Q: How does an antibody grip a surface where leucines and aromatic rings lie beside lysines, arginine and polar amides? It has to cover the greasy parts while leaving buried polar groups with hydrogen-bond partners. That is the problem at this site on small ribosomal subunit protein bS18 from Candidatus Bipolaricaulota.

The target sequence: MGRRRSNRCAACEGEIDLDYKQYNKLKQFTNRSGKILPRRATKLCEKHQRKAAEAIKSARYLGLLPYGDEHGSPWK

The starting antibody Fv: VH: QVQLVQSGAEVKKPGSSVKVSCKASGGSISGYSIHWVRQAPGQGLEWMGIIIPIRGYTYYNQRFKGRVTITADESTSTAYMELSSLRSEDTAVYYCARIELGKFFFNFFDVWGQGTLVTVSS VL: DIVMTQTPLSLSVTPGQPASISCRSSQSLYLAGGKYSLHWYLQKPGQSPQLLIYEASNRFSGVPDRFSGSGSGTDFTLKISRVEAEDVGVYYCMQTLQIPITFGQGTKLEIK

Folding the sequences together gives this model.
């Protein structure tokens, strides 16, 4: 198979709303330490990858998600 | 050992307001979200809203249509819930409960207050 | 909002017999690493709710091993292998996948 049909984007399909209130769903787009996964792992389109990153950052600020290892956690 | 200690029972008339307090004893409310959950007599649990005190963030269950206000005072480690325009169907036990922030797992209520009975009667 | 539906709503059990309570969610509660954002609480008469099972299948500290949780996706079960008198109360499932947090209607367990 030389070509994939598409990277099926769950947000394009309406399967997830990229919103901080659904913060535990956003964990599928992070590793266990809270670091945001690259597009090849999230399978999100470019637009929705940016929206997911924004939602994850909002949730981190509120304390609903942990920060990634590189940034340290204010919640320690 | 942390406890959430709530203010005492109250009897209120329809149309008035009630403000219930929830004080963290043996710890602080920093690093936690504080939630309010009520239970009418013989009924189930109903989530009312959340406050994240360190960020000043609140979010309320739409069922209360702006009648609920949740606040916190970090210096006294106390959260408050105020319910306005009381009706008889607001008679319930009101609980506060906490969830630890910044965790990937363990997003559950680990400590509950003892509950505060609010009775609304003419 | 995620709707949580419990069955049965009432359960009468002879001491020493097993009990099983079902919880269904309107959408998947999958969190990560095979874990689900679904928790079970017991509210004994006159008390605040107490945590029994977290993330679908993990017993909280101090909870007897006769309590177990299982399930995945949208379907979850709490089992009590041998019901004792102290198990009387109302059992609730709760999701914390998203805000608003929601509960099942509760299952009242009584001794026959």
């Amino acid at each position: 198979m030389g070509r994939r049909r598409s990277n099926r984007c769950a947000a394009c399909e309406g399967e997830i709303d990229l919103d901080y209130k659904q913060y535990n769903k956003l964990k599928q787009f992070t590793n266990r330490s809270g670091k945001i996964l690259p597009r090849r792992a999230t399978k999100l389109c470019e637009k929705h990858q940016r929206k997911a990153a924004e939602a994850i950052k909002s949730a981190r600020y509120l304390g609903l998600l942990p920060y990634g290892d590189e940034h340290g956690s204010p919640w320690k | 050992q942390v406890q959430l200690v709530q203010s005492g029972a109250e009897v209120k008339k329809p149309g008035s307001s009630v403000k219930v307090s929830c004080k963290a004893s043996g710890g602080s409310i920093s690093g936690y979200s504080i939630h309010w959950v009520r239970q009418a007599p013989g009924q189930g649990l109903e989530w009312m809203g959340i406050i994240i005190p360190i960020r000043g963030y609140t979010y309320y269950n739409q069922r209360f249509k702006g009648r609920v206000t949740i606040t916190a005072d970090e210096s006294t480690s106390t959260a408050y819930m105020e319910l306005s325009s009381l009706r008889s169907e607001d008679t319930a036990v009101y609980y506060c409960a906490r969830i630890e922030l910044g965790k990937f797992f363990f997003n559950f209520f680990d400590v509950w207050g003892q509950g505060t009975l609010v009775t609304v009667s003419s | 909002d995620i709707v949580m539906t419990q069955t049965p709503l009432s359960l009468s059990v002879t001491p020493g017999q097993p009990a099983s309570i079902s919880c269904r969610s309107s959408q998947s509660l999958y969190l990560a690493g095979g874990k689900y954002s679904l928790h079970w609480y017991l509210q004994k008469p006159g008390q605040s709710p107490q945590l029994l099972i977290y993330e679908a299948s993990n017993r909280f500290s101090g909870v007897p091993d006769r309590f177990s949780g299982s399930g995945s996706g949208t379907d979850f079960t709490l089992k009590i292998s041998r019901v004792e008198a102290e198990d009387v109360g109302v059992y609730y499932c709760m999701q914390t996948l998203q805000i608003p947090i929601t509960f099942g209607q509760g299952t009242k367990l009584e001794i026959k």

A: All structures and binding effects discussed here are computed, with none measured. Numbering runs sequentially along each chain and follows no antibody scheme. Residues marked heavy or light are the antibody's, and all others are the target's. Each mutant is compared with the parent, the best design so far.

Q: Heavy I52, in CDR-H2, rests against the target's L62 and L64. What does heavy I52→H do?

A: It is predicted to impair binding. The histidine touches G63 instead, the pose shifts, and heavy R55 loses its hold on Y61 and L62. A polar ring probably fits these leucines less well than an aliphatic chain, and isoleucine stays.

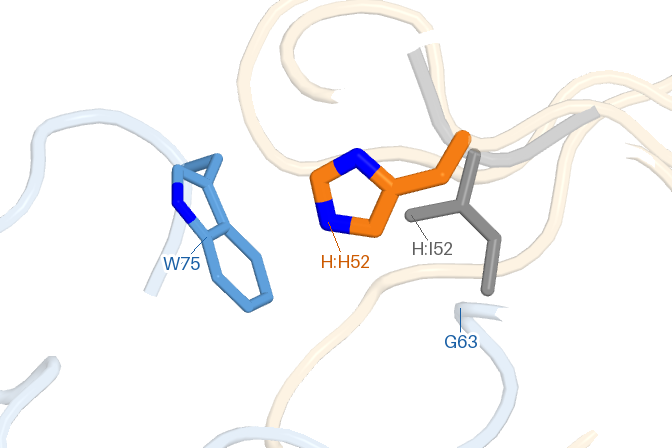
Heavy I52→H near target G63 and W75, with the parent laid onto the new pose, the old side chain gray, the new one orange and target residues blue. Throughout, dashed lines are the polar contacts of just the one model drawn; a bond that most other predictions lack is treated as absent in the text.

Q: In the same loop, heavy Y57 hydrogen-bonds to Y20 and lies against Y20 and L62, while heavy Y59 touches K21. What about heavy Y57→V with heavy Y59→R?

A: The modelled interface deteriorates sharply. No reliable pose emerges, so the new contacts are unknown. Losing two rings and putting a positive charge near K21 could both hurt, but their effects cannot be separated.

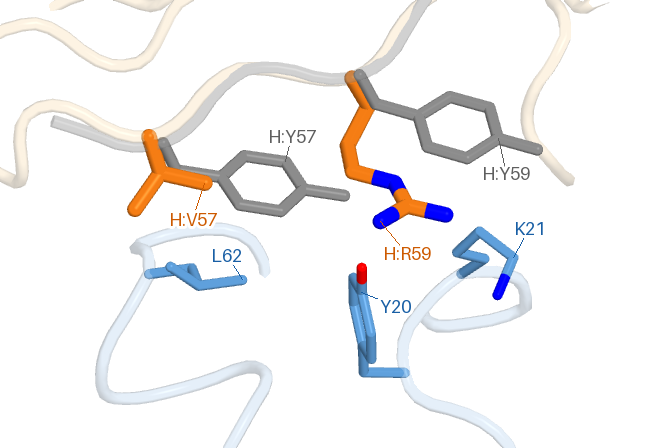
Heavy Y57→V and Y59→R laid onto the parent's pose, with target Y20, K21 and L62.

Q: Light T96, in CDR-L3, bonds to N24 through its backbone. How does light T96→L fare?

A: Predicted binding is about the same, so the parent stands. Leucine keeps that hydrogen bond, presumably because it needs no particular side chain, although heavy N107 loses its own bond to N24.

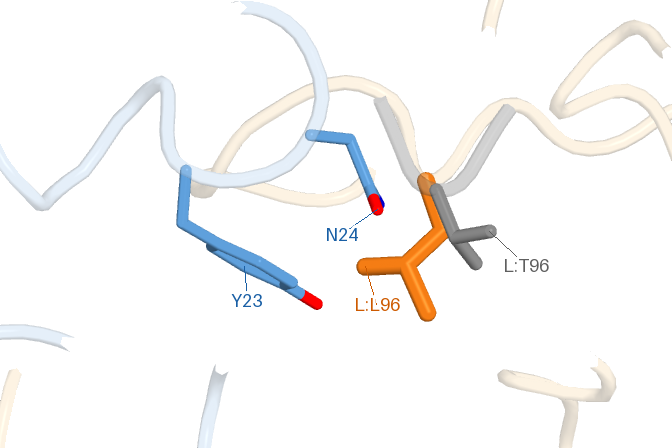
Light T96→L beside target Y23 and N24.

Q: Light L31, in CDR-L1, sits against N24 and K27. What follows from light L31→I?

A: This mutant is predicted to bind more tightly and becomes the parent. Isoleucine touches the same two residues, while heavy F104 loses contact with R32. The contacts don't explain the gain, though branching nearer the backbone may steady the loop.

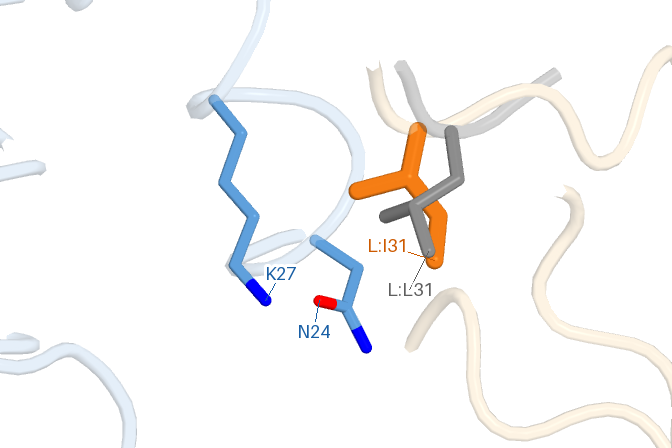
Light L31→I beside target N24 and K27.

Q: In CDR-L3, light L97 touches N24 and K25 and shares a backbone-to-backbone hydrogen bond with N24. Light Q98 touches Q22. Suppose light L97→I comes with light Q98→D?

A: The pair is predicted to impair binding and is dropped. Both new side chains keep their neighbours, but the backbone bond disappears, and N24 also loses contact with heavy N107 and light I31. A looser hold on N24 may be the cause, though neither replacement can be blamed alone.

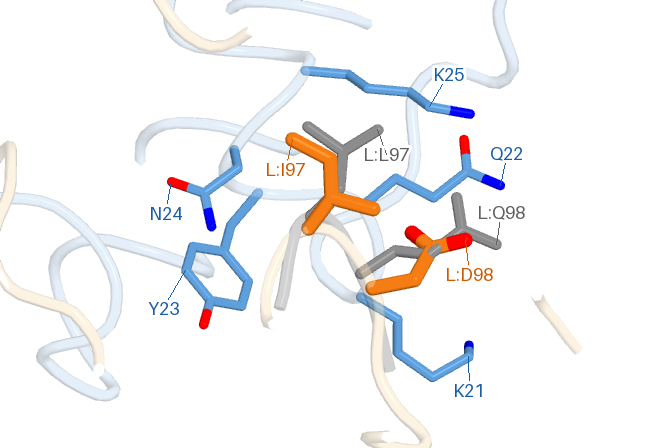
Light L97→I and Q98→D along target K21, Q22, Y23, N24 and K25.

Q: What if heavy Y57→W puts a larger ring where tyrosine bonds to Y20 and touches L62?

A: The mutant is predicted to bind more weakly. Tryptophan still meets Y20 and L62 but makes no hydrogen bond. Its bulk, the missing bond or both could be responsible.

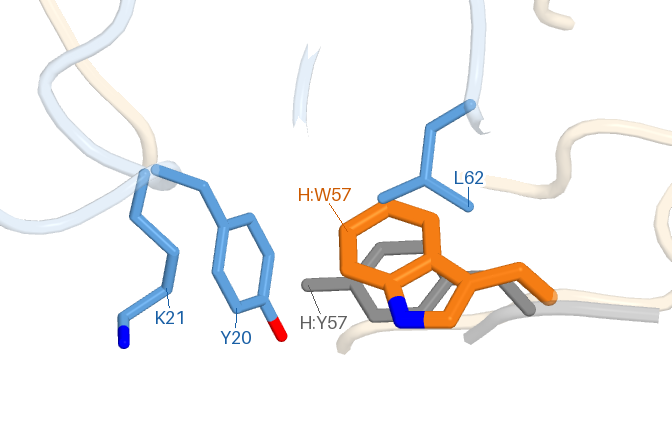
Heavy Y57→W with target Y20, K21 and L62.

Q: In this parent, the backbone of light T96 bonds to both Y23 and N24. What does light T96→L do here?

A: The modelled interface is neither better nor worse, and the replacement is left out. Leucine keeps the N24 bond and trades the Y23 bond for packing, perhaps an even exchange. Light I31 also slips off N24.

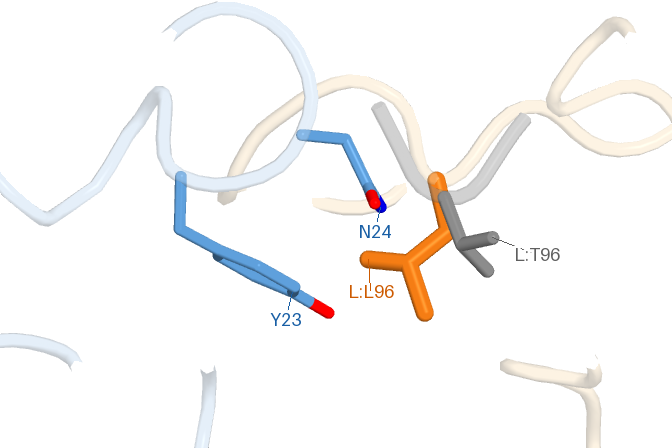
Light T96→L with target Y23 and N24.

Q: Light T96 has those backbone bonds, and light L97 holds N24 and touches K25. How about light T96→N together with light L97→I?

A: The modelled interface improves, and both replacements carry forward. Both backbones bond to N24, light S37 gains a bond to it, and heavy F104 and F105 meet R32. Against that, Y23 loses its contacts with light positions 96 and 99, and N24 loses heavy N107 and light I31. The rearranged bonding around N24 may be more favorable, but the credit belongs to the pair.

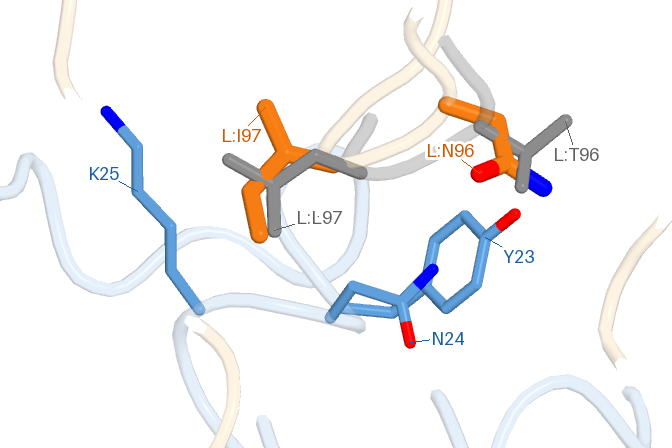
Light T96→N and L97→I beside target Y23, N24 and K25.

Q: Heavy F104, in CDR-H3, lies against K27, R32 and P66, with its backbone bonded to K27. What does heavy F104→Y change?

A: Predicted binding holds level, so phenylalanine remains. Tyrosine keeps those contacts, reaches N31 and adds a hydrogen bond to the K27 backbone. That bond may only repay the cost of taking the hydroxyl out of water.

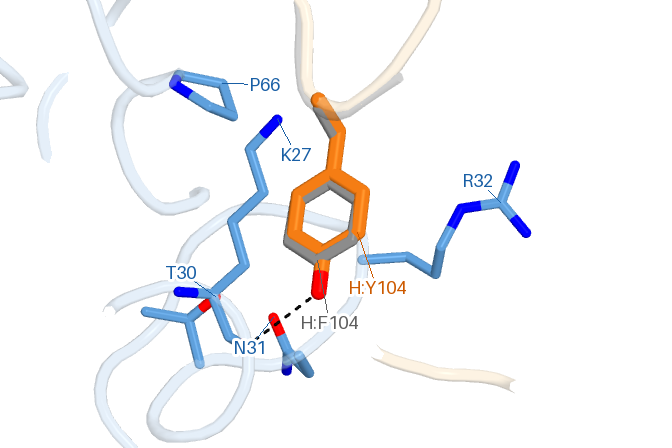
Heavy F104→Y among target K27, T30, N31, R32 and P66.

Q: Heavy R55, in CDR-H2, bonds to the Y61 backbone and touches Y61, L62 and W75. Light Q98 now bonds to Q22. What happens with heavy R55→L plus light Q98→D?

A: This mutant is predicted to bind far more weakly, and it has no trustworthy pose. Leucine cannot supply arginine's side-chain hydrogen bond, and aspartate is shorter than glutamine and charged. Either could matter, and light Q98→D has now appeared in two unfavorable pairs.

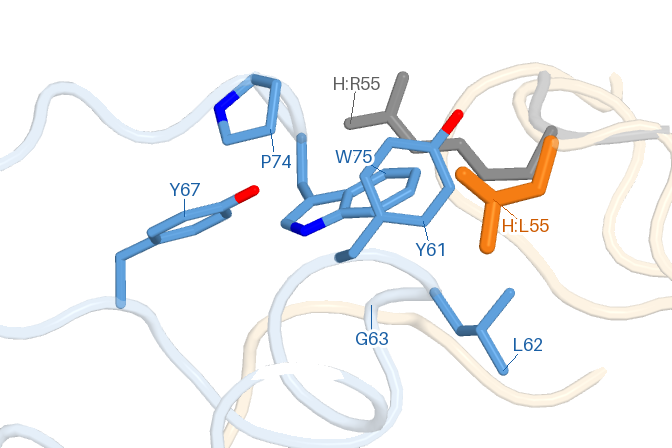
Heavy R55→L laid onto the parent's pose, with target Y61, L62, G63, Y67, P74 and W75.

Q: And heavy F104→E, putting an acid where the ring meets K27, R32 and P66?

A: Predicted binding is essentially unchanged, and the parent is kept. Glutamate retains the backbone bond to K27 and the P66 contact but gives up packing against K27 and R32. The ring seems dispensable, and a negative charge near these basic residues brings no evident net benefit.

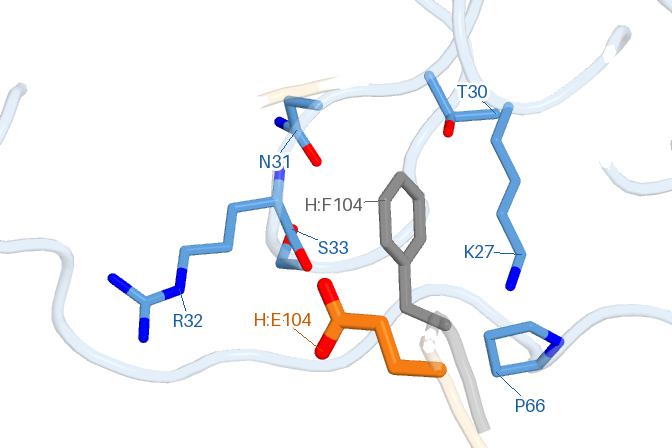
Heavy F104→E among target K27, T30, N31, R32, S33 and P66.

Q: Heavy Y57→T swaps the ring against Y20 and L62 for a short side chain that still has a hydroxyl. What is the result?

A: The modelled interface deteriorates. Threonine touches L62 and bonds to its backbone but loses Y20. New backbone bonds form in CDR-H3, while heavy I52 leaves L62, heavy I54 leaves W75 and heavy R55 loses its Y61 bond. Tyrosine's reach probably helps seat the whole of CDR-H2.

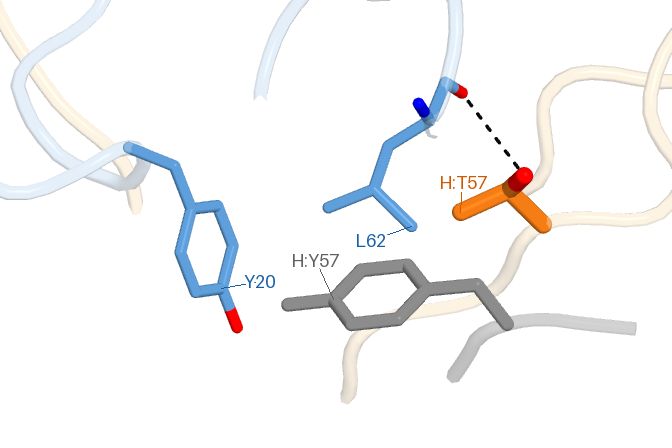
Heavy Y57→T beside target Y20 and L62.

Q: Light S37, in CDR-L1, hydrogen-bonds to N24. How does light S37→L compare?

A: It is predicted to impair binding severely. Leucine presses against N24 without a hydrogen bond, and added contacts from light I31 and N96 do not compensate. The likely trouble is a bulky, nonpolar group crowding an amide that needs a polar partner.

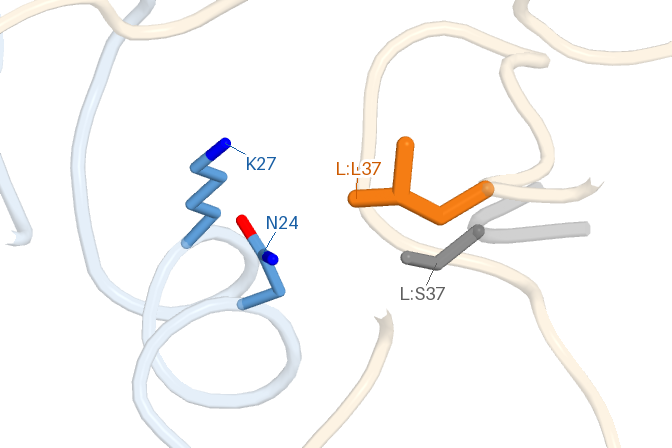
Light S37→L beside target N24 and K27.

Q: Light I97 touches N24 and K25 and bonds to the N24 backbone. What about light I97→Y?

A: There is no clear change in predicted binding, so isoleucine stays. Tyrosine keeps both neighbours, and its backbone still bonds to N24. Elsewhere, gains and losses may cancel. One loss is the light S37 bond to N24, which suggests that light S37→L suffers from more than a missing bond.

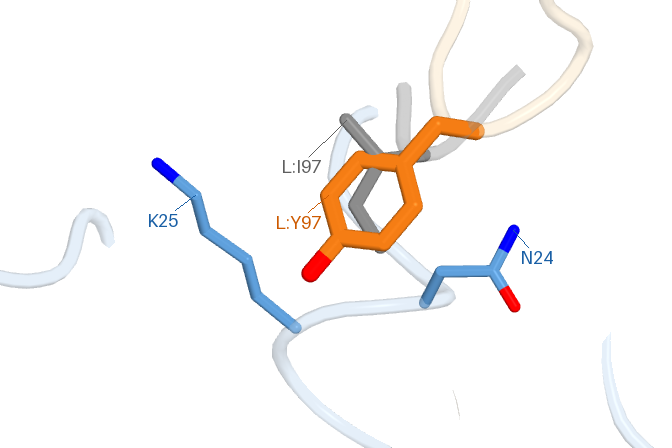
Light I97→Y beside target N24 and K25.

Q: Light P100, in CDR-L3, makes no lasting contact with the target. What does light P100→L do?

A: It is predicted to improve binding, and this mutant becomes the parent. Leucine has no steady contact either, but neighbouring light I99 gains Y20 and Y23, and light I31 regains N24. Removing proline's constraint may let the loop settle more closely onto the target.

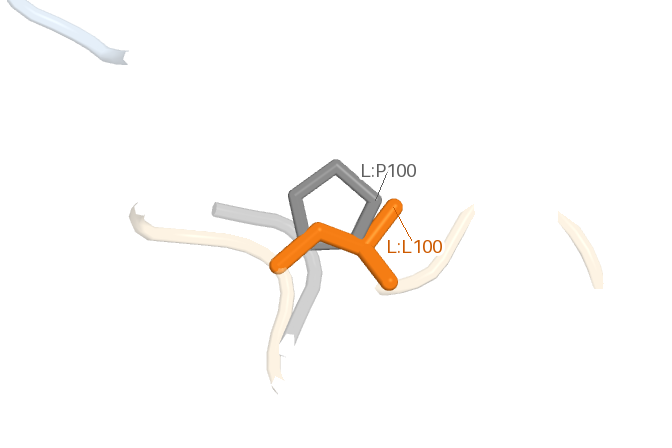
Light P100→L, with no target residue near enough to be drawn.

Q: Heavy Y57 still bonds to Y20 and touches L62, whereas heavy F108, in CDR-H3, has no stable target contact. What about heavy Y57→F with heavy F108→Y?

A: The mutant is predicted to bind about as well as the parent, which is retained. Phenylalanine meets Y20 and L62 without the hydrogen bond, heavy Y108 finds no steady partner, and light I99 loses Y20, Y23 and L64. Ring size may matter more than the hydroxyl at heavy 57, although the second replacement clouds that inference.

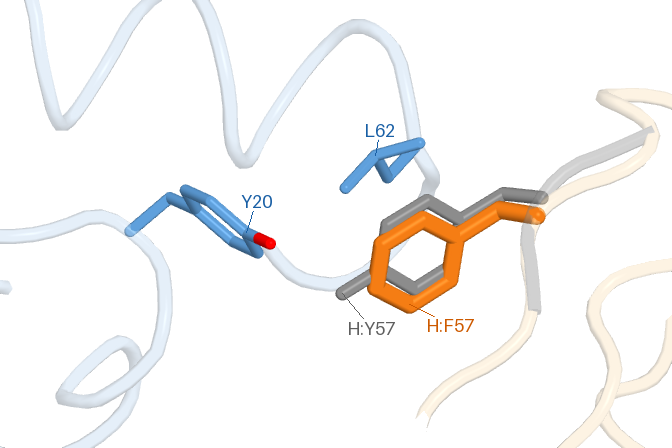
Heavy Y57→F beside target Y20 and L62.

Q: Heavy F105, in CDR-H3, leans on R32. How does heavy F105→Y turn out?

A: The modelled interface stays much as it is, and the replacement is not adopted. Tyrosine leans on R32 too, and its hydroxyl apparently adds nothing.

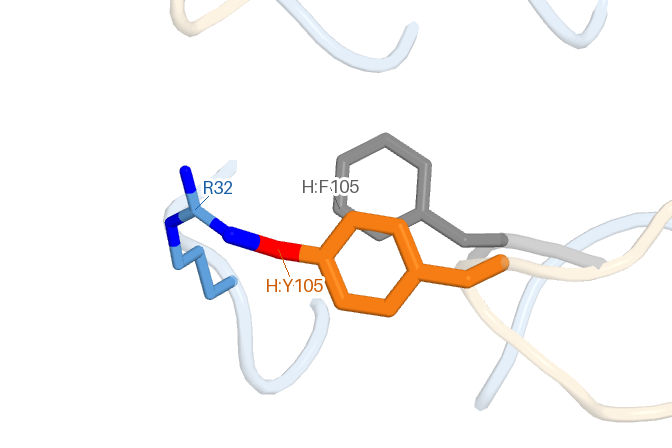
Heavy F105→Y beside target R32.

Q: With light L100 in place, light I97 still bonds to N24 and touches K25. What does light I97→Y do in this setting?

A: Predicted binding again stays about even, leaving the parent in place. Tyrosine keeps the packing and a backbone bond to N24, though heavy I52 loses L64, heavy N107 its bond to K27, and light Q27 its bond to K25. The contacts don't explain why those losses cost so little.

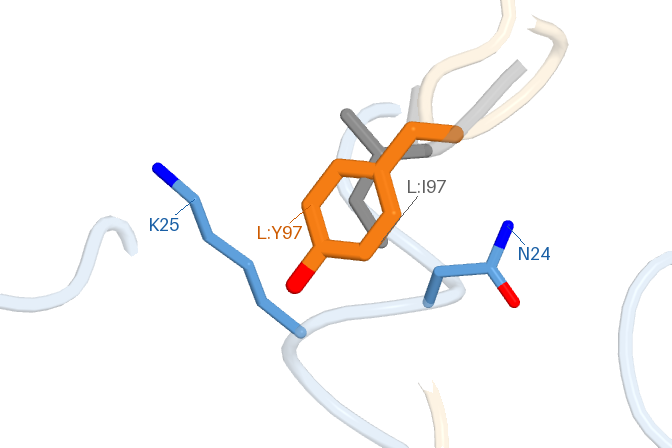
Light I97→Y with target N24 and K25.

Q: Which design is best overall?

A: The one carrying light L31→I, T96→N, L97→I and P100→L, with the heavy chain unchanged. It is predicted to bind far more tightly than the start, and its interface is modelled with confidence.

Its sequence: VH: QVQLVQSGAEVKKPGSSVKVSCKASGGSISGYSIHWVRQAPGQGLEWMGIIIPIRGYTYYNQRFKGRVTITADESTSTAYMELSSLRSEDTAVYYCARIELGKFFFNFFDVWGQGTLVTVSS VL: DIVMTQTPLSLSVTPGQPASISCRSSQSLYIAGGKYSLHWYLQKPGQSPQLLIYEASNRFSGVPDRFSGSGSGTDFTLKISRVEAEDVGVYYCMQNIQILITFGQGTKLEIK

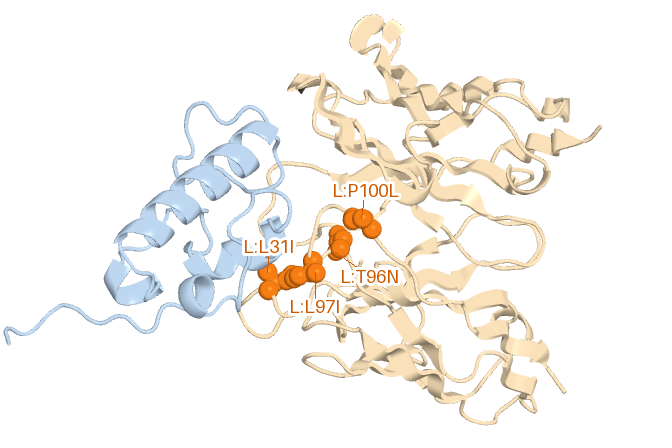
The whole final complex, with the target pale blue, the antibody pale orange and the side chains that differ from the start as orange spheres.

Q: So what does this target want from a binder?

A: The predictions favor nonpolar cover for Y20, L62 and L64, with an aliphatic side chain at heavy 52 and a tyrosine-sized ring at heavy 57. They also support keeping heavy R55, heavy Y59 and light Q98, though that evidence comes only from paired replacements.

Around N24, they favor a small polar residue at light 37, isoleucine at light 31, and backbone hydrogen bonds from the light N96 and I97 pair. Leucine is preferred to proline at light 100, perhaps because it helps light I99 pack. Heavy 104 and 105 and light 97 show some tolerance, but tyrosine gains nothing at any of them.

The predictions argue against histidine at heavy 52, a short or oversized side chain at heavy 57, and especially nonpolar bulk at light 37, next to the target's N24.